Editing a Minibinder Against a DUF2513 Protein

The target is a DUF2513 domain-containing protein from Campylobacterales.

Target sequence: MKRDLELIRNIMIYLEENLQPSKEINSTDLPFYNENDENYQLMSEHLKLIIENGYIEVIKTPIKGFTLFSITRITTKGYDFLDALRNEKVWNQVKEKTLSVGGFTLSLLVDLGKEYIKNELFKI

Starting sequence of the 82-residue binder: SIVDERAPEALRSALRELKKLRDEGERQIREVREANGGITPEQYQVLYDASHAARHAVTQRFIADLRALEVLEAELKAASGQ

This is the structural model for those sequences.
Amino acid sequence: MKRDLELIRNIMIYLEENLQPSKEINSTDLPFYNENDENYQLMSEHLKLIIENGYIEVIKTPIKGFTLFSITRITTKGYDFLDALRNEKVWNQVKEKTLSVGGFTLSLLVDLGKEYIKNELFKI
Amino acid sequence: SIVDERAPEALRSALRELKKLRDEGERQIREVREANGGITPEQYQVLYDASHAARHAVTQRFIADLRALEVLEAELKAASGQ
Repeated sequence: MKRDLELIRNIMIYLEENLQPSKEINSTDLPFYNENDENYQLMSEHLKLIIENGYIEVIKTPIKGFTLFSITRITTKGYDFLDALRNEKVWNQVKEKTLSVGGFTLSLLVDLGKEYIKNELFKI
Repeated sequence: SIVDERAPEALRSALRELKKLRDEGERQIREVREANGGITPEQYQVLYDASHAARHAVTQRFIADLRALEVLEAELKAASGQ
């Protein structure tokens, strides 16, 4: 499975906009799949990457053949991701640089976004 | 297995229902916003809570259905001497 960076970013932005205190968002409630379960499984795999990077906290409800993720909060690392990459201009610059070098981690993308923002603030 | 045979359709059915409920909740919020030239936080929260509760119920029913299939599968294995 190739990582879809746009999907990861869009999930994080959606969570920032929609997550309320004391109201979890279930993985089944995310608007990043159609009526077919094929796209749900793909979205679910990207949600696992977000969890593994420590950007969100979830409650896992394991069922044979399926795990429900109940998203309860965005972590400090998750807000660092959003602070670095929610801005479309920053995001486009970071994507362009990572595609030209052919390799990246999510932590590298965040670091590049932070550096771009820092340079823009102090050069202006 | 029974779970492997039935879980994909159960998931698709739940996802269809959840999408309909999410779309209906968003439509209700949009209609209030358009009719009133905006929506108060209190109006928004009432509509959001109703949508959230309905979607929570569907999700809990789906989980319960899958767990019932797991129990049935375990009972059939025990009866067959597995």

All structures and effects on binding described here are computed predictions, not measurements.

With R22->M and H52->N, predicted binding comes out far weaker than for the starting design. R22, in the binder's first helix, donates a hydrogen bond to the backbone of target D29 and rests against P31. Methionine lies against target P31 and Y33 but cannot donate that bond. In the second helix, H52 bonds to the backbone of target E24, whereas the shorter asparagine only grazes D29. Either lost bond could explain the decline.

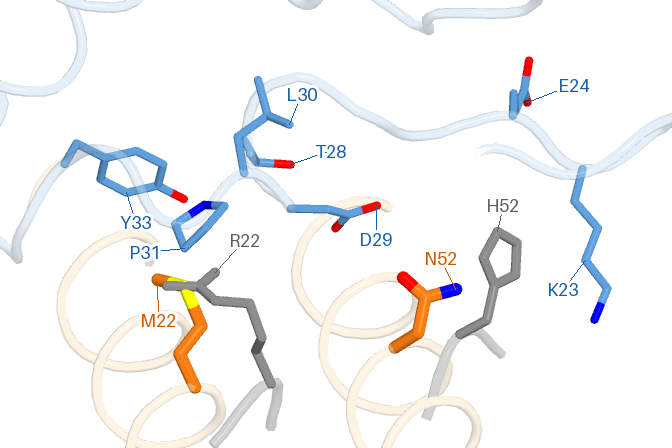
R22->M and H52->N near target E24, D29, P31 and Y33, with old side chains gray, new ones orange and target residues blue. Each close-up shows one of several predicted models, with close polar atoms joined by dashes; a bond that most other predictions lack is treated as absent in the text.

Assuming the binder acquires L11->E, R12->L and Y48->N, the complex is expected to be far less stable. In the starting design, L11 lies against target D37 and F66, R12 forms a salt bridge with D37, and Y48 rests on Q20. The variant has no reliable placement on the target, so its contacts cannot be read. Removing a positive charge and adding a negative one beside D37 is a plausible cause.

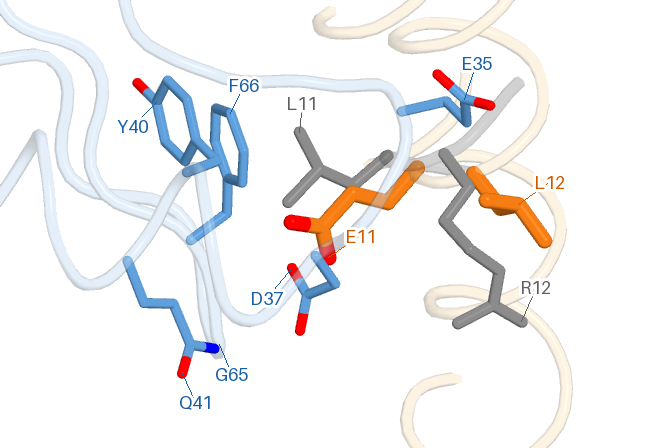
L11->E and R12->L near target D37, Y40 and F66.

Benchmarked against the starting design, the variant with L15->I, L18->Y and R22->N ranks far lower for predicted binding. Its position on the target is uncertain. All three edits alter the first helix, where L15 meets target T28, Y33, D37 and Y40, L18 meets T28, and R22 reaches D29. Changed packing and asparagine's short reach may both contribute.

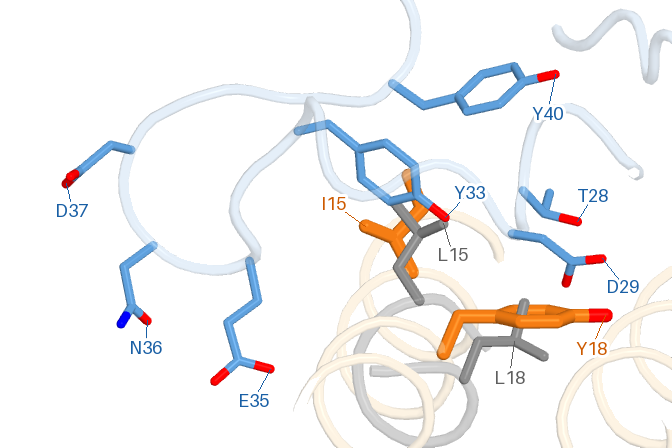
L15->I and L18->Y near target T28, Y33, D37 and Y40.

Carrying R22->L, I63->D and L66->E, the binder is predicted to bind far more weakly than the starting design. No dependable complex emerges. Binder I63 and L66, in the second helix, normally cover the target's own I63, and binder I63 also touches target L68. Carboxylates are costly to bury against such nonpolar strand residues, and leucine at 22 cannot replace arginine's hydrogen bond.

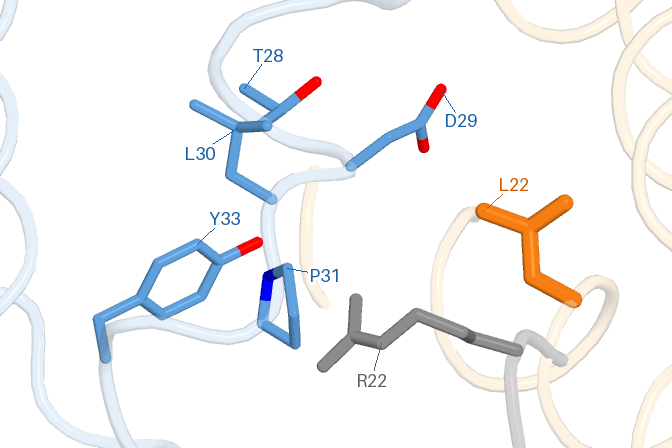
R22->L near target D29 and P31, with the variant laid onto the earlier design's pose.

With R22->K and F62->Y, computed binding is far weaker than for the starting design. Both edits are conservative, yet the binder finds no convincing position. Lysine keeps the charge but lacks the flat, bond-rich tip that arginine presents to target D29. Tyrosine adds a hydroxyl to the ring that meets target F66. Either site may be sensitive to small differences.

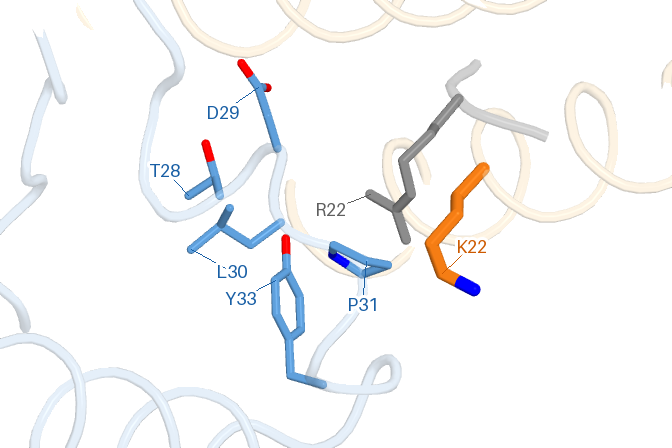
R22->K near target D29, P31 and Y33.

Assuming the binder acquires P8->Q and R33->A, the modelled complex is more stable. Position 8 only brushes target D37 before and after, and position 33 has no lasting contact with the target. Elsewhere, binder R67 comes to rest on target I63. The edited residues' contacts do not explain the gain, though both edits might favor the first helix. This becomes the best design so far, and both edits carry forward.

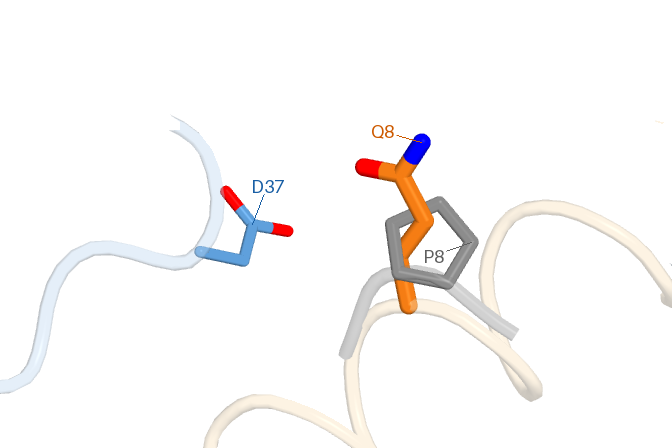
P8->Q beside target D37.

Benchmarked against the best design so far, the variant with V3->E and H52->N ranks far lower for predicted binding. V3, near the binder's N-terminus, lies against target K64, which glutamate scarcely reaches despite its opposite charge. Asparagine at 52 gives up histidine's contact with target K23 and its bond to the E24 backbone. This second decline involving N52 suggests that the site needs a larger hydrogen-bonding side chain.

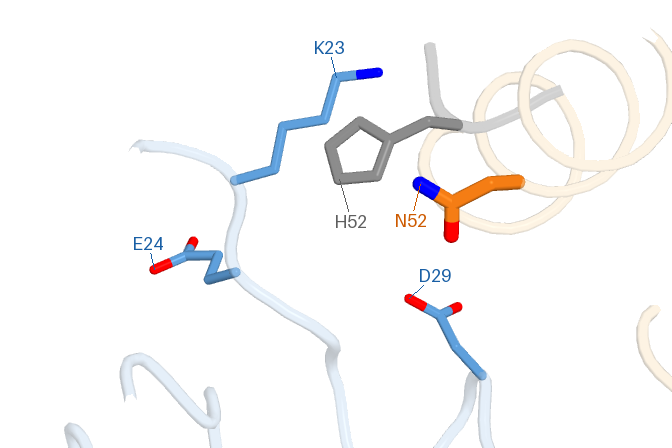
H52->N near target K23, E24 and D29.

Carrying L18->Y and Y48->T, the binder is expected to bind far more weakly than the best design so far. Tyrosine at 18 still touches target T28, but threonine at 48 loses the ring's contacts with target Q20 and K23. Binder Q45 also loses its hydrogen bond to Q20. New bonds from binder R22 and R55 to the target backbone apparently do not compensate.

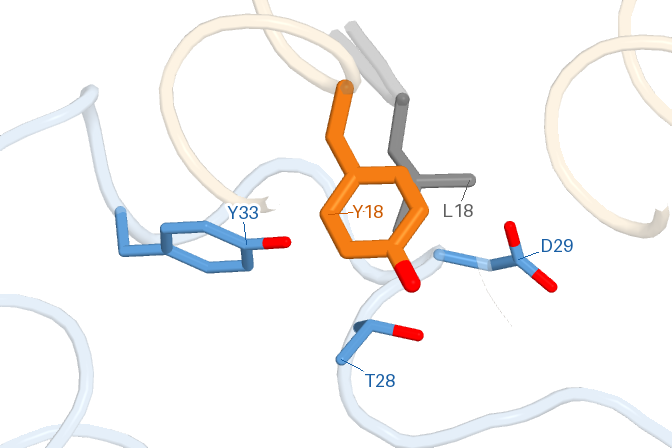
L18->Y near target T28, D29 and Y33.

With R22->E and E73->P, predicted binding falls far below that of the best design so far. The complex cannot be modelled with confidence. Glutamate at 22 would bring a negative charge toward target D29. Proline at 73 removes the group that pairs with target K64 and may distort the second helix.

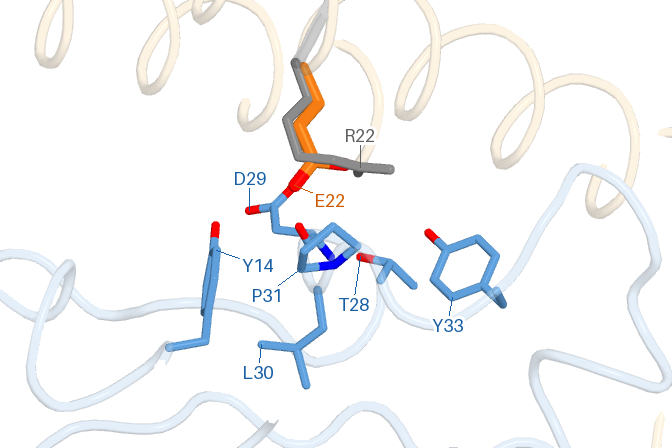
R22->E near target D29 and P31, with the variant laid onto the earlier design's pose.

Assuming the binder acquires R12->E, D49->N and R67->E, the complex is predicted to be less stable. E12 loses arginine's salt bridge with target D37. N49 makes a neutral hydrogen bond to target K23 where aspartate made a salt bridge, while E67 still lies against target I63. The lost charge pairs are a reasonable explanation, although binder L15, Y48 and R55 also lose contacts.

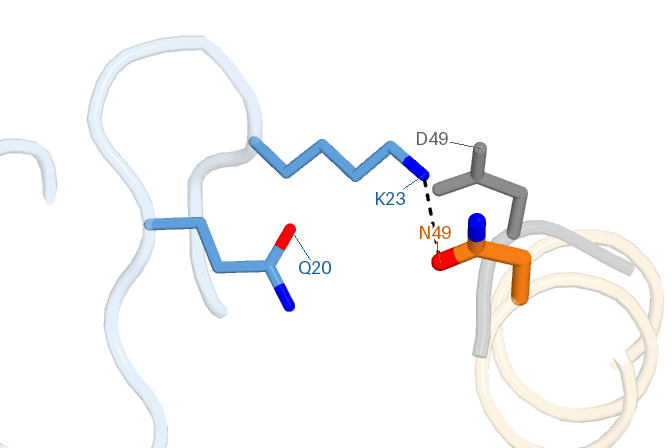
D49->N near target Q20 and K23.

Benchmarked against the best design so far, the variant with L11->F, H52->W and E75->R ranks higher for predicted binding. F11 keeps leucine's contacts with target D37 and F66 and also reaches Y40. W52, which like histidine has a ring NH, preserves the contact with target K23 and the bond to the E24 backbone. Position 75 stays clear of the target, while binder R67 gains a bond to the backbone of target P62. The larger rings may fill the interface better, but no edit can be credited alone. All three carry forward.

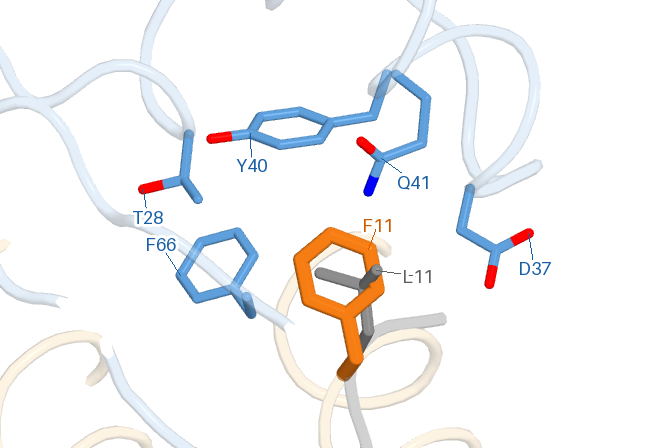
L11->F near target D37, Y40 and F66.

Carrying Y48->I and E70->Q, the binder is modelled as far weaker than the best design so far. Y48 rests on target Q20 and now bonds to the N18 backbone, while E70 lies against target I63 and K64 and bonds to the K64 backbone. Neither replacement keeps a steady contact, and the binder shifts on the target. These residues sit far apart on the second helix and may together hold it in register.

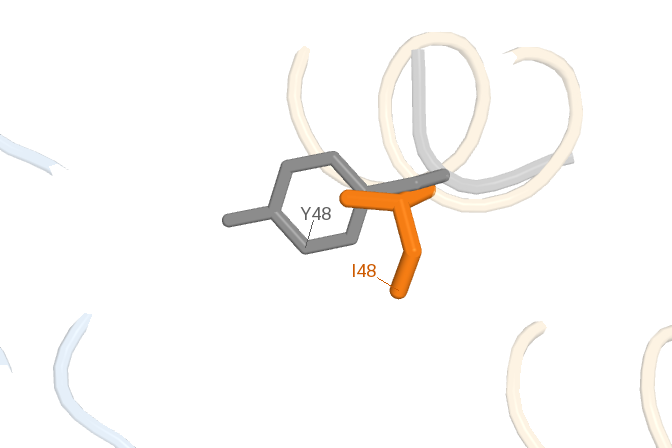
Y48->I, with the old binder laid onto the new pose and no target residue close enough to draw.

With L15->P and I29->K, predicted binding comes out stronger than for the best design so far. Proline keeps leucine's contact with target Y33 but loses T28, and position 29 remains away from the target. Elsewhere, binder R22 gains a salt bridge with target D29, L18 also meets D29, and T59 settles against target N26. Proline usually disrupts a helix, but here a small adjustment may improve the neighboring contacts. Both edits join the best design so far.

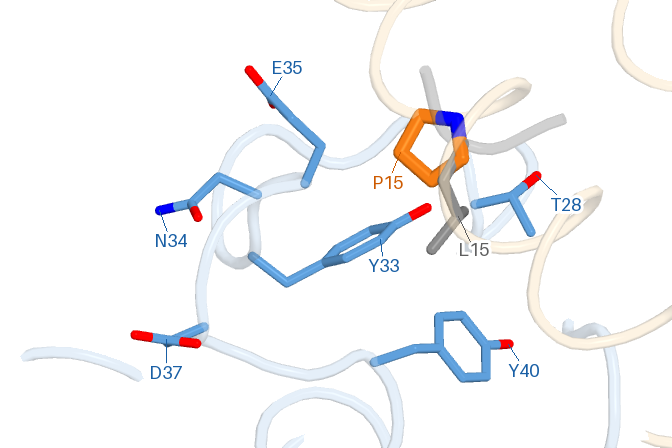
L15->P near target T28 and Y33.

Assuming the binder acquires A7->I, R22->L and I63->V, the computed complex is far less stable. I7 makes fuller contact with target K64 than alanine does. L22 still touches target P31 but loses both the hydrogen bond and the salt bridge to D29, and the smaller V63 keeps target I63 but loses L68. The loss at D29 is a likely contributor, given how the other replacements of R22 fare.

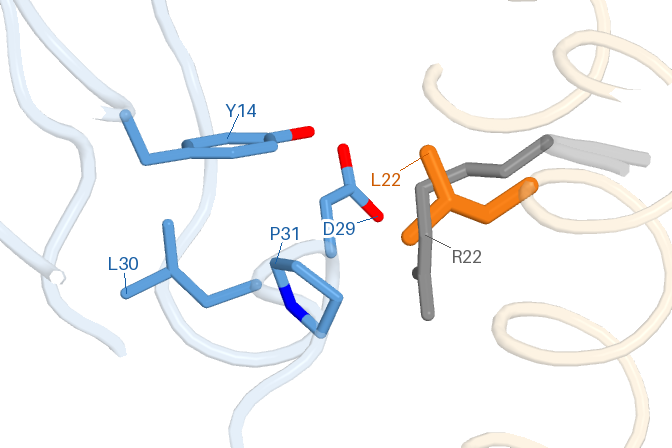
R22->L near target D29 and P31.

Benchmarked against the best design so far, the variant with S13->R, P15->L and H56->K ranks about equally for predicted binding. Position 13 stays out of contact. Restored L15 spreads across target T28, Y33, D37 and Y40, and K56 forms a salt bridge with target E24, which histidine only skims. However, binder R22 loses its salt bridge with D29, and the L18 and T59 contacts gained alongside proline disappear. Gains and losses seem to cancel, and the edits are not kept.

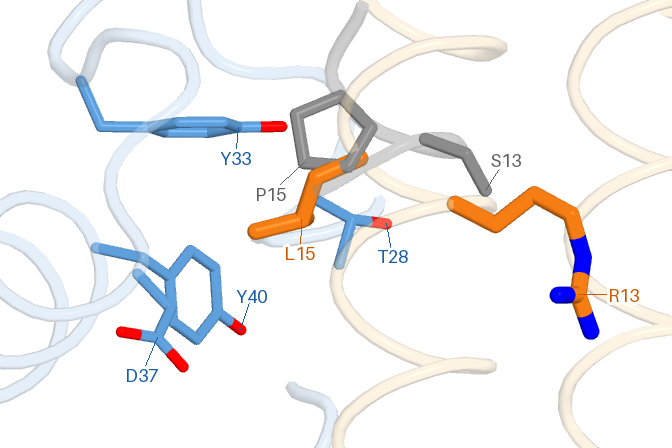
P15->L and S13->R near target T28, Y33, D37 and Y40.

Carrying Y48->N and L66->I, the binder is expected to bind more weakly than the best design so far. N48 hydrogen-bonds to target Q20 but gives up tyrosine's bond to the N18 backbone and its packing against Q20 and K23. I66 keeps target I63 while exchanging F66 for K64. A small polar group probably replaces only part of tyrosine's role, and the branched isoleucine may fit the nonpolar patch less well.

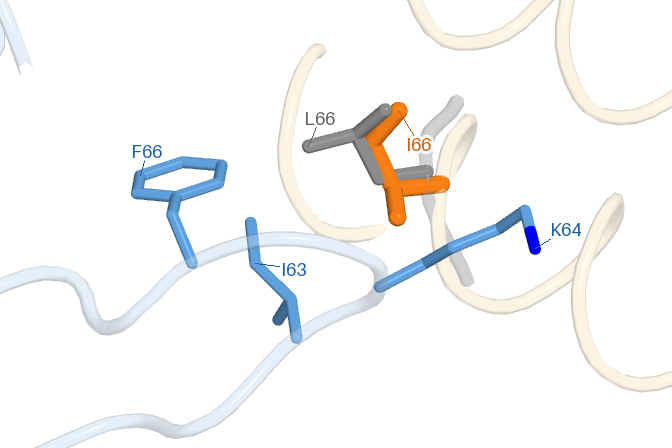
L66->I near target I63, K64 and F66.

With K19->Y and F62->H, predicted binding is far weaker than for the best design so far. The variant has no trustworthy placement. K19 makes no lasting target contact, whereas F62 lies against target T28 and F66. As with the earlier tyrosine, adding polarity at 62 may be unfavorable, though an effect of Y19 cannot be excluded.

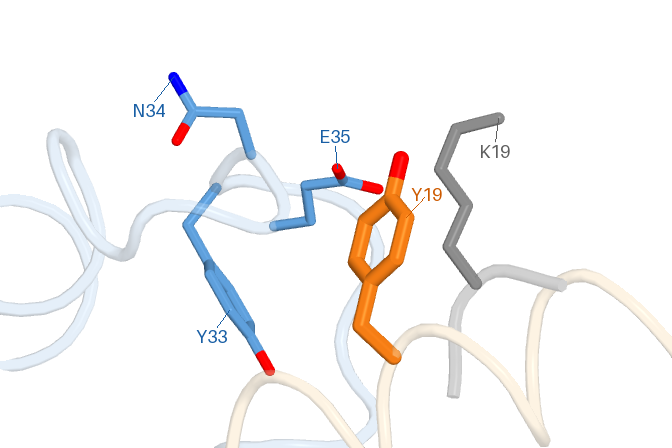
K19->Y near target Y33, N34 and E35.

The best design overall carries P8->Q, L11->F, L15->P, I29->K, R33->A, H52->W and E75->R. Its predicted binding is far better than that of the starting design, and its interface is modelled with confidence.

Final sequence: SIVDERAQEAFRSAPRELKKLRDEGERQKREVAEANGGITPEQYQVLYDASWAARHAVTQRFIADLRALEVLEARLKAASGQ

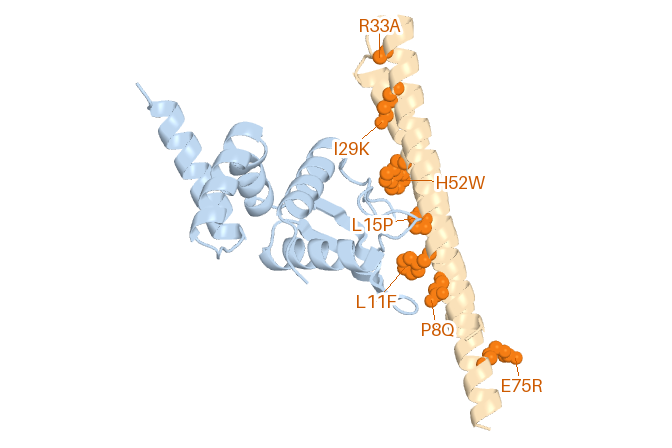
The final complex, with the target pale blue, the binder pale orange and side chains that differ from the start as orange spheres.

Because the edits come in groups, the preferences at individual positions are inferences. The predictions favor a binder that covers the target's nonpolar strand residues I63, F66 and L68 with F11, F62, I63 and L66. Along the target's loops, they favor arginine at binder position 22 for D29 and P31, tyrosine at 48 for N18, Q20 and K23, and a hydrogen-bonding ring at 52, tryptophan or histidine, for K23 and the E24 backbone. Leucine suits position 18 beside target T28, and position 15 accepts proline or leucine against target Y33.

Complementary charges complete the modelled interface: binder R22 and R55 pair with target D29, D49 with K23, and D4 and E73 with K64, while E70 bonds to the K64 backbone. The predictions disfavor replacing R22, putting smaller side chains at 48 or 52, placing polar or charged groups on the nonpolar patch, and bringing acidic residues toward target D29 or D37.